# Fitting a minibinder to the helical face of an SGNH esterase

The surface covered by this binder consisted of two target helices and the loop residues at their edges. One helix presented threonine, valine and histidine side chains, with a serine just before its start. The other offered a glutamate, several leucines and exposed backbone near its end. The target was an SGNH hydrolase-type esterase domain-containing protein from the Terrabacteria group.

Target sequence: MSLKSPLPEVRICFVGESFVNGTGDPECLGWTGRICVSANKKGYDITYYNLGVRRETSTELKNRWLREVSYRLSQEYDSRVVFCFGVNDTTMENDKIRVSLTESIVNIHSILSEAQQLYPILVVSPPPIGDEEQNQRISDLSQEFSLLCQGLNIPYLDVFSKLINSKIWLEEVKNNDGAHPRTAGYTEFAQIVENWDAWLNWFPIN

The 74-residue minibinder met this surface with two helices of its own and the loop between them.

Starting binder: GLSPEEAVAYFEELAERIFRIAEDTGEDAEMYDDVEESLKSLLQQMEDQLGDEEKEAKNAMREFLERVVKEYRG

In silico complex, binder last:
Amino acid sequence: MSLKSPLPEVRICFVGESFVNGTGDPECLGWTGRICVSANKKGYDITYYNLGVRRETSTELKNRWLREVSYRLSQEYDSRVVFCFGVNDTTMENDKIRVSLTESIVNIHSILSEAQQLYPILVVSPPPIGDEEQNQRISDLSQEFSLLCQGLNIPYLDVFSKLINSKIWLEEVKNNDGAHPRTAGYTEFAQIVENWDAWLNWFPIN
Amino acid sequence: GLSPEEAVAYFEELAERIFRIAEDTGEDAEMYDDVEESLKSLLQQMEDQLGDEEKEAKNAMREFLERVVKEYRG
Repeated sequence: MSLKSPLPEVRICFVGESFVNGTGDPECLGWTGRICVSANKKGYDITYYNLGVRRETSTELKNRWLREVSYRLSQEYDSRVVFCFGVNDTTMENDKIRVSLTESIVNIHSILSEAQQLYPILVVSPPPIGDEEQNQRISDLSQEFSLLCQGLNIPYLDVFSKLINSKIWLEEVKNNDGAHPRTAGYTEFAQIVENWDAWLNWFPIN
Repeated sequence: GLSPEEAVAYFEELAERIFRIAEDTGEDAEMYDDVEESLKSLLQQMEDQLGDEEKEAKNAMREFLERVVKEYRG
């Protein structure tokens, strides 16, 4: 696209934890940066903010997301939010799950019901990691996440179901730290998002 | 957008599931308060999506929430 005419400007906050941060990616893009590069190549003037905070559960995210998003997004611009969180809720710490499934559901509803009143939003599921027992808990949480999003009429992308069967993702996670992929895994994650109709509808071409 | 019938079935499934999960995990009264408040808020949001003429569906969801709350909380 020629830069001689105004480009559509979109501002996006990506909110979540280490997978939004792109932890493990030597290119420091994660999936969030890569999908923004793709949108930019379609001719959109993208400003994106990576608001991933490592180790955070839905409890911490509930208490910070709006302050941080509202500082970066204004009503003057086309401002949108993408959420991806939940892995850390399911982590076992001191022989307890950090956030019970019930509490996670309440937190998710609180976050999403408030966010949808303020911004166009999309939600991406938590991805799998290298721990099979925790992956079952992540899968259970993703199912409840999906039900809540359906009730709120919010688009939800289930990346967990695709990545749990990905040799690329699982191998990179295993070879790194047991939780986070590297370049190829984050590229695959980004490709799943880029092919999702709700994301494509945010960035139509032609 | 859910049809009125789909909205009722979906809300009933979710409301019962979250209370059942809370019971299975041994949650306390404060969490049950939070669950009930969350479900009332969700109910209102779904009612708003249905439009004014869908009174039967709205009443069905409202009555179901009352019934589930009584079942799990007394």

All structures and binding outcomes described here were computed, not measured. Each step made one substitution in the incumbent, the best design so far, and only an improvement was carried forward. Residues numbered 100 and above belong to the target, and all others mentioned belong to the binder.

## Around the target's T102 and V106

Step 1 was T25E, near the end of binder helix 1, where threonine only grazed the target's T102. Carrying T25E, the modelled complex appeared far more stable than the starting one, and the variant became the incumbent.

The glutamate lay against S100 and L101 and hydrogen-bonded to the backbone of L101 and T102, as well as to the T102 side chain. The first turn of a helix has unpaired backbone NH groups, so a carboxylate long enough to reach them probably served as a cap.

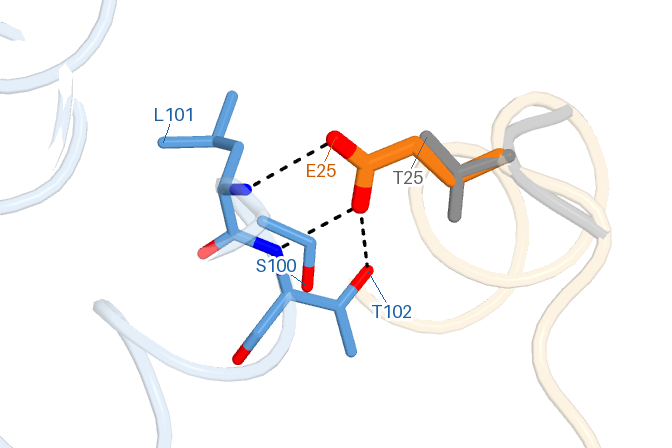
T25E beside target S100, L101 and T102, with the old side chain in gray, the new one in orange and target residues in blue. Only one of the repeated predictions is pictured each time, with dashes for its possible hydrogen bonds; the text goes by what most predictions agree on, which may be fewer bonds.

Step 2, V35A, shortened a helix 2 valine that lightly brushed T102 and V106. The prediction was that V35A may render the binder far less potent than the incumbent, so valine stayed.

Alanine kept only a faint contact with T102, and the binder shifted. Its Y10 left L147 and Q150 for H109. Valine may have acted as a spacer that set how the binder sat on the target.

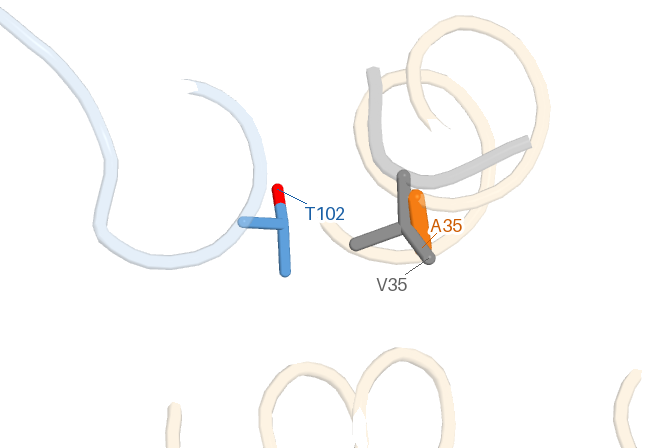
V35A near target T102, with the old binder laid onto the new pose.

Step 3, I18L, altered a helix 1 residue that rested on the target's I105. So here was the deal with I18L: it was predicted to bind about as well as the incumbent, and was not kept.

Leucine held on to I105 and added T102, while the binder's D34 lost contact with V106. The site seemed to accept either branching pattern in a hydrophobic side chain of this size.

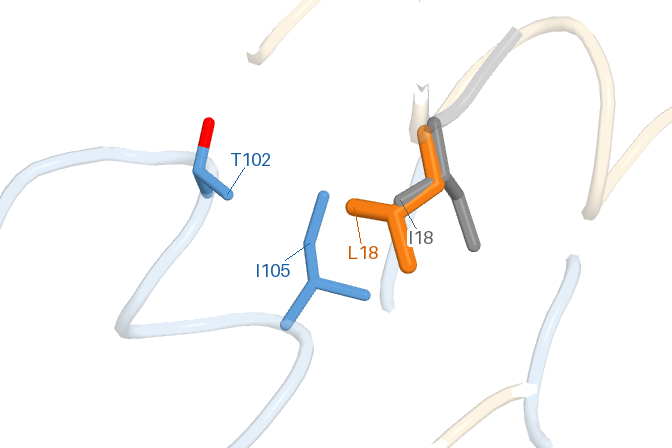
I18L with target T102 and I105.

Step 4, D34V, replaced a helix 2 aspartate lying against V106. Benchmarked against the incumbent, the variant ranked lower for predicted binding and was dropped.

Valine also touched V106. Elsewhere, L14 gained contact with L148 and E25 lost contact with S100. Pairing two valines looks sensible on paper, and these contacts did not clearly explain the decline.

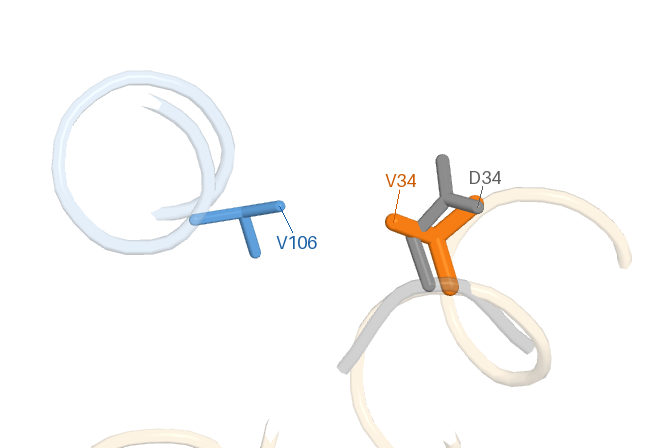
D34V opposite target V106.

## The target's E144 and S100

Step 5 was R17L in helix 1, where arginine formed a salt bridge with E144 and leaned on both E144 and L147. With R17L, the predicted complex looked less stable than the incumbent's, so arginine remained.

Leucine only skimmed those two residues. It lacks both the charge and the reach of arginine, and either loss could have contributed.

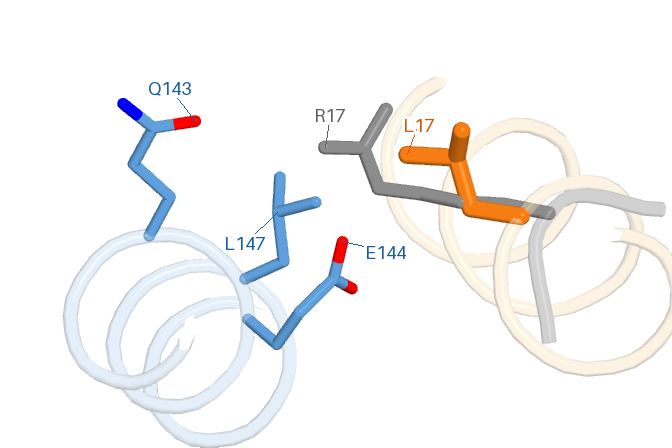
R17L with target Q143, E144 and L147.

Step 6, E27D, shortened a glutamate in the binder's loop that hydrogen-bonded to S100 and rested against T102. The calculations suggested that E27D may make the binder much less potent than the incumbent, and it was set aside.

Aspartate hydrogen-bonded to T102 instead, and the neighbouring E25 also lost contact with S100. With the charge unchanged, the shorter reach may have mattered in this particular design, though the contacts alone did not account for so large a drop.

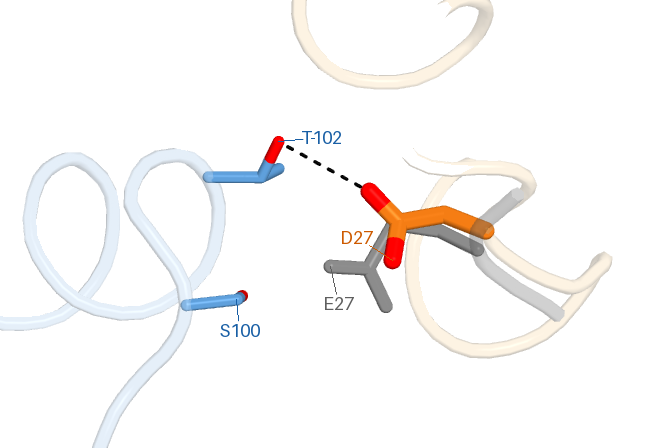
E27D beside target S100 and T102.

Step 7 was I21K, at a helix 1 isoleucine nestled against L101 and E144. Here the deal was that the variant was expected to bind far worse than the incumbent, which kept its isoleucine.

Lysine touched the same two residues, but A22 lost its packing against T102 and E25 its contact with S100. No salt bridge to E144 appeared. The likely cost was placing an uncompensated charge where a hydrophobic side chain had fitted.

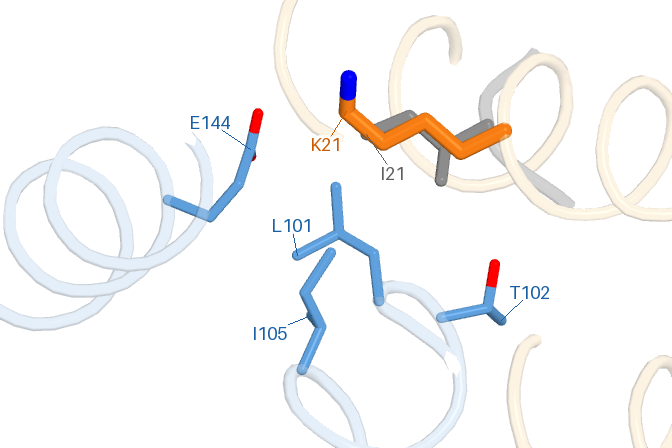
I21K among target L101, T102, I105 and E144.

## Along binder helix 2

Step 8, L42K, changed a leucine that sat against the target's H109 and L152. Set against the incumbent, L42K ranked far lower for computed binding and was discarded.

Lysine kept H109, traded L152 for G151 and hydrogen-bonded to the G151 backbone. Across the interface, E25 lost its packing with S100 and L101 and its bond to the T102 backbone. The new hydrogen bond apparently could not repay a lost hydrophobic contact and a loosened cap.

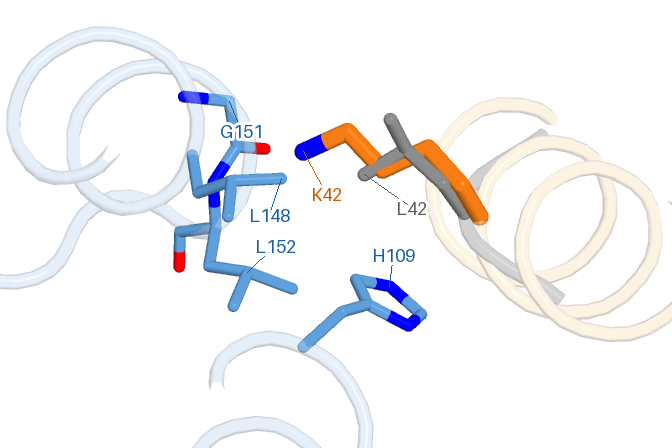
L42K with target H109, L148, G151 and L152.

Step 9, M31Y, swapped out a methionine lying across T102 and E103. Carrying M31Y, the computed complex appeared much less stable than the incumbent's, and methionine was retained.

Tyrosine made only glancing contact with S100 and T102. The binder moved, again taking Y10 from L147 and Q150 toward H109. A rigid ring probably could not follow the contour that the flexible methionine had.

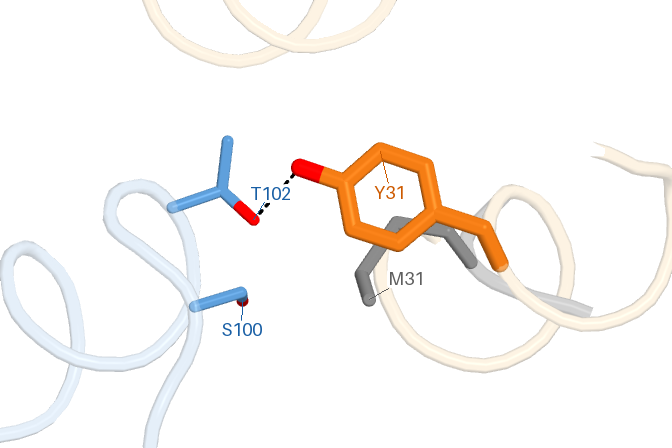
M31Y near target S100 and T102, with the old binder superimposed on the new pose.

Step 10, V35F, put an aromatic ring in place of the valine that grazed T102 and V106. By prediction, V35F may leave the binder far less potent than the incumbent, so it was not adopted.

Phenylalanine found no lasting contact with the target, and the binder changed position, with Y10 now meeting H109 and L152. Since a smaller and a larger residue both displaced the binder, position 35 seemed to need something close to valine's size.

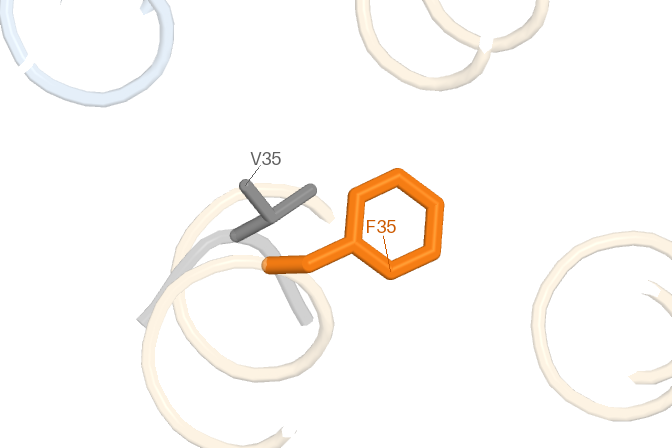
V35F with the old binder laid onto the new pose and no target residue close enough to draw.

## Both ends of binder helix 1 and the adjoining loop

Step 11 was Y10L. The tyrosine lay against L147, Q150 and G151 and hydrogen-bonded to the backbone of L147 and G151. So here was the deal with Y10L: it was predicted to bind better than the incumbent, and it took over, carrying T25E with it.

Leucine itself touched only Q150. However, the binder's L14 and L42 both gained contact with L148, with L42 giving up H109. Removing the bulky ring may have let these leucines settle onto the target's hydrophobic patch, outweighing the lost hydrogen bonds.

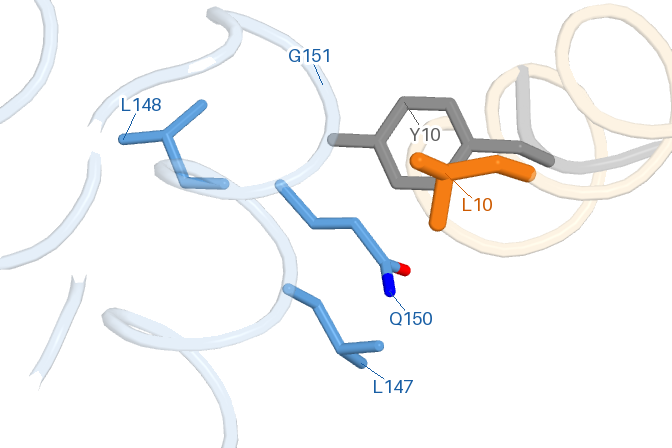
Y10L with target L147, L148, Q150 and G151.

Step 12 applied E27D to the new incumbent, whose E27 still bonded to S100 and touched T102. Benchmarked against that design, the variant ranked about equally for predicted binding, and glutamate stayed.

As in step 6, aspartate bonded to T102 and E25 lost contact with S100. The same local changes thus accompanied very different outcomes. Y10L may have made the interface more forgiving, but the contacts did not show how.

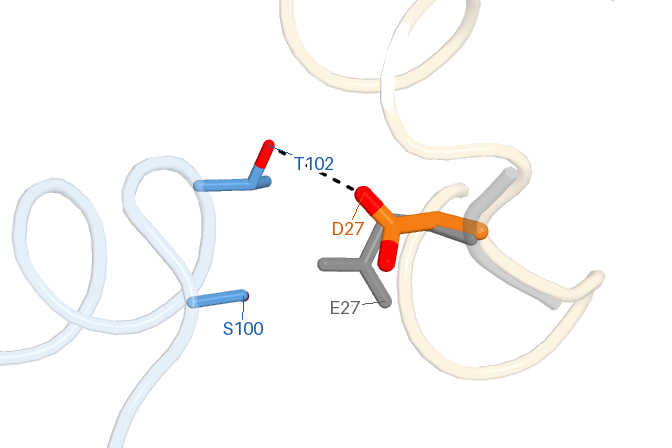
E27D with target S100 and T102.

Step 13, E25R, reversed the charge of the glutamate that touched S100 and hydrogen-bonded to L101 and T102. With E25R, the modelled complex looked far less stable than the incumbent's, and the change was rejected.

Arginine formed a salt bridge with the target's D140 instead. The binder shifted, losing the bond from the A22 backbone to T102, along with the contacts of L10 with Q150 and R17 with L147. Arginine cannot accept hydrogen bonds from backbone NH groups through its side chain, which supported the idea that capping was what mattered here.

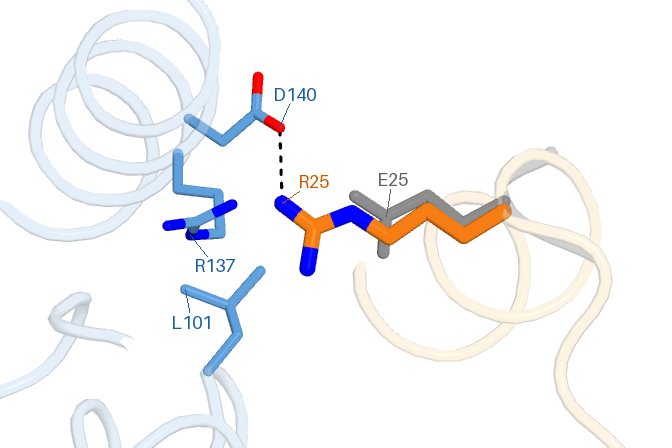
E25R with target L101, R137 and D140, the old binder overlaid on the new pose.

## The middle of the interface

Step 14, D34L, returned to the helix 2 aspartate, which by now only brushed V106. The prediction was that D34L may leave the binder about as potent as the incumbent, so it was not carried forward.

Leucine's contact with V106 was just as faint. Neither hydrophobic replacement had helped, although they were tried in different incumbents, suggesting that there was little target surface to bury here.

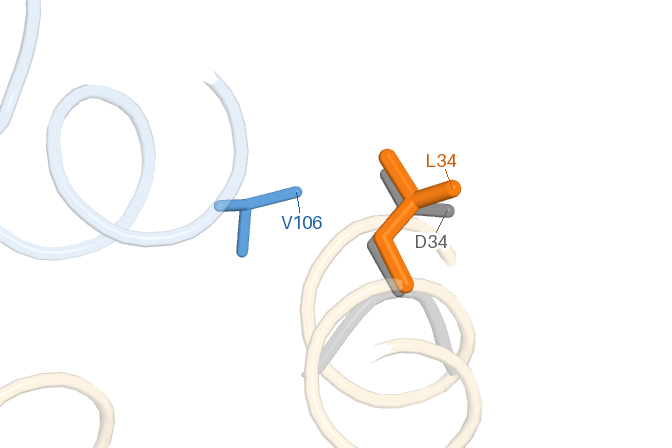
D34L opposite target V106.

Step 15, L14Y, enlarged a helix 1 leucine that rested against L147 and L148. The deal this time was that modelled binding stayed about level with the incumbent, which kept its leucine.

Tyrosine preserved both contacts and reached I105. In addition, E13 met L147 and the S38 backbone bonded to H109. There seemed to be room for a ring, but the extra contacts brought no clear benefit.

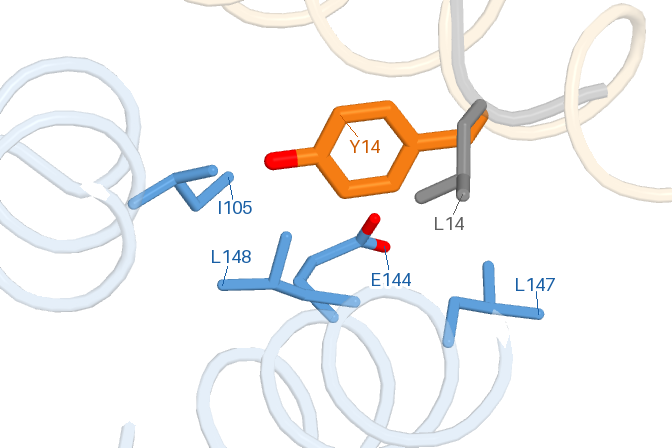
L14Y among target I105, E144, L147 and L148.

## Around the rim

Step 16 was S41E, at a helix 2 serine in marginal contact with H109 and S113. Compared with the incumbent, S41E ranked about the same for computed binding and was not retained.

Glutamate settled against H109, and L10 picked up L147. The new carboxylate made no hydrogen bond or salt bridge with the target, which may be why it added so little.

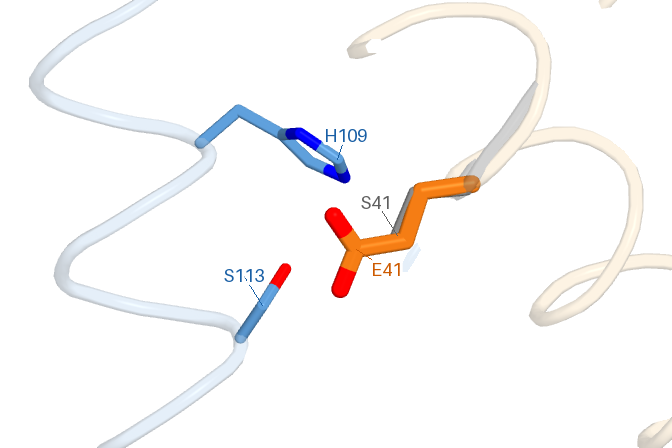
S41E beside target H109 and S113.

Step 17, E27Q, removed the charge from the loop glutamate that bonded to S100 and leaned on T102. Carrying E27Q, the predicted complex appeared about as stable as the incumbent's, so nothing changed hands.

Glutamine reproduced both interactions, although E25 lost contact with S100. In this incumbent, a negative charge at position 27 seemed dispensable.

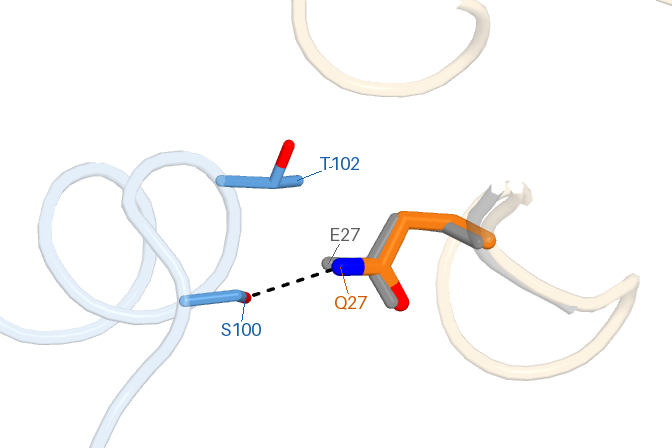
E27Q with target S100 and T102.

Step 18, M46L, replaced a helix 2 methionine lying over G151. The calculations indicated that M46L may render the binder roughly as potent as the incumbent, and methionine stayed.

Leucine covered G151 too. L10 gained contact with that glycine, while L42 lost L152. Either nonpolar side chain appeared adequate for this spot.

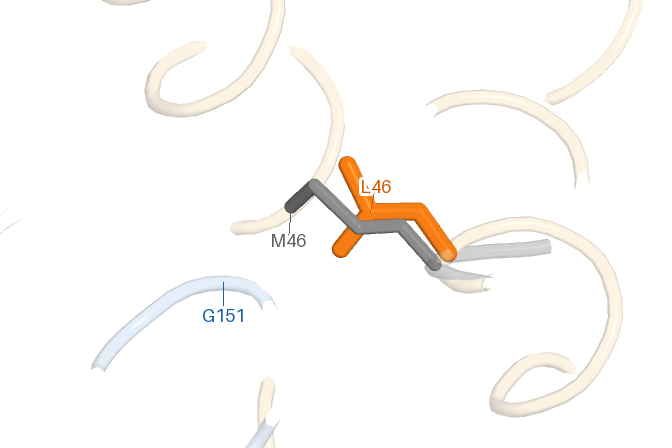
M46L against target G151.

## What this surface wants from a binder

The best design overall carried T25E and Y10L, and it ranked far above the start for predicted binding, with a confidently modelled interface.

Final binder: GLSPEEAVALFEELAERIFRIAEDEGEDAEMYDDVEESLKSLLQQMEDQLGDEEKEAKNAMREFLERVVKEYRG

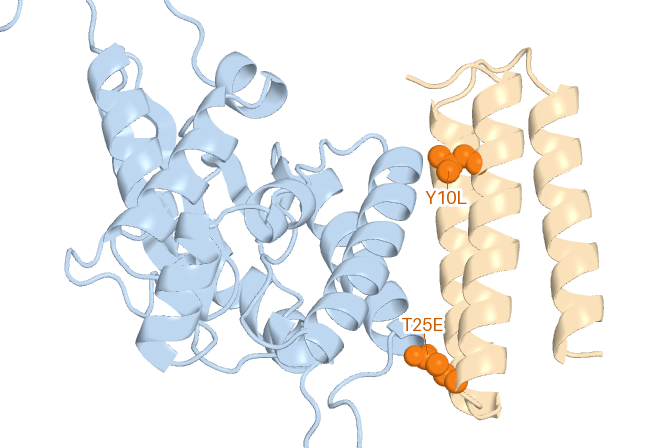
The whole final complex, with the target in pale blue, the binder in pale orange and the side chains changed by Y10L and T25E as orange spheres.

The predictions favored glutamate at binder position 25, where it could cap the target helix at L101 and T102. They also favored a hydrophobic core, with I21 against L101, isoleucine or leucine at 18 against I105, leucine or tyrosine at 14 against L147 and L148, and L42 against L148 and L152. Leucine was preferred to tyrosine at 10, and arginine at 17 supplied a partner for the target's E144. The flexible M31 and the compact V35 appeared to keep the binder seated.

Positions 41 and 46 tolerated the replacements tried, and hydrophobic residues at 34 offered no gain. Position 27 accepted aspartate or glutamine once Y10L was present, but glutamate was the safer choice, given the large predicted cost of aspartate before then.

The predictions argued against lysine at the hydrophobic positions 21 and 42, arginine at 25, leucine at 17, tyrosine at 31, and a much smaller or larger residue at 35. Overall, they favored preserving the cap and the fit of the nonpolar core over adding a hydrogen bond or salt bridge that disturbed them.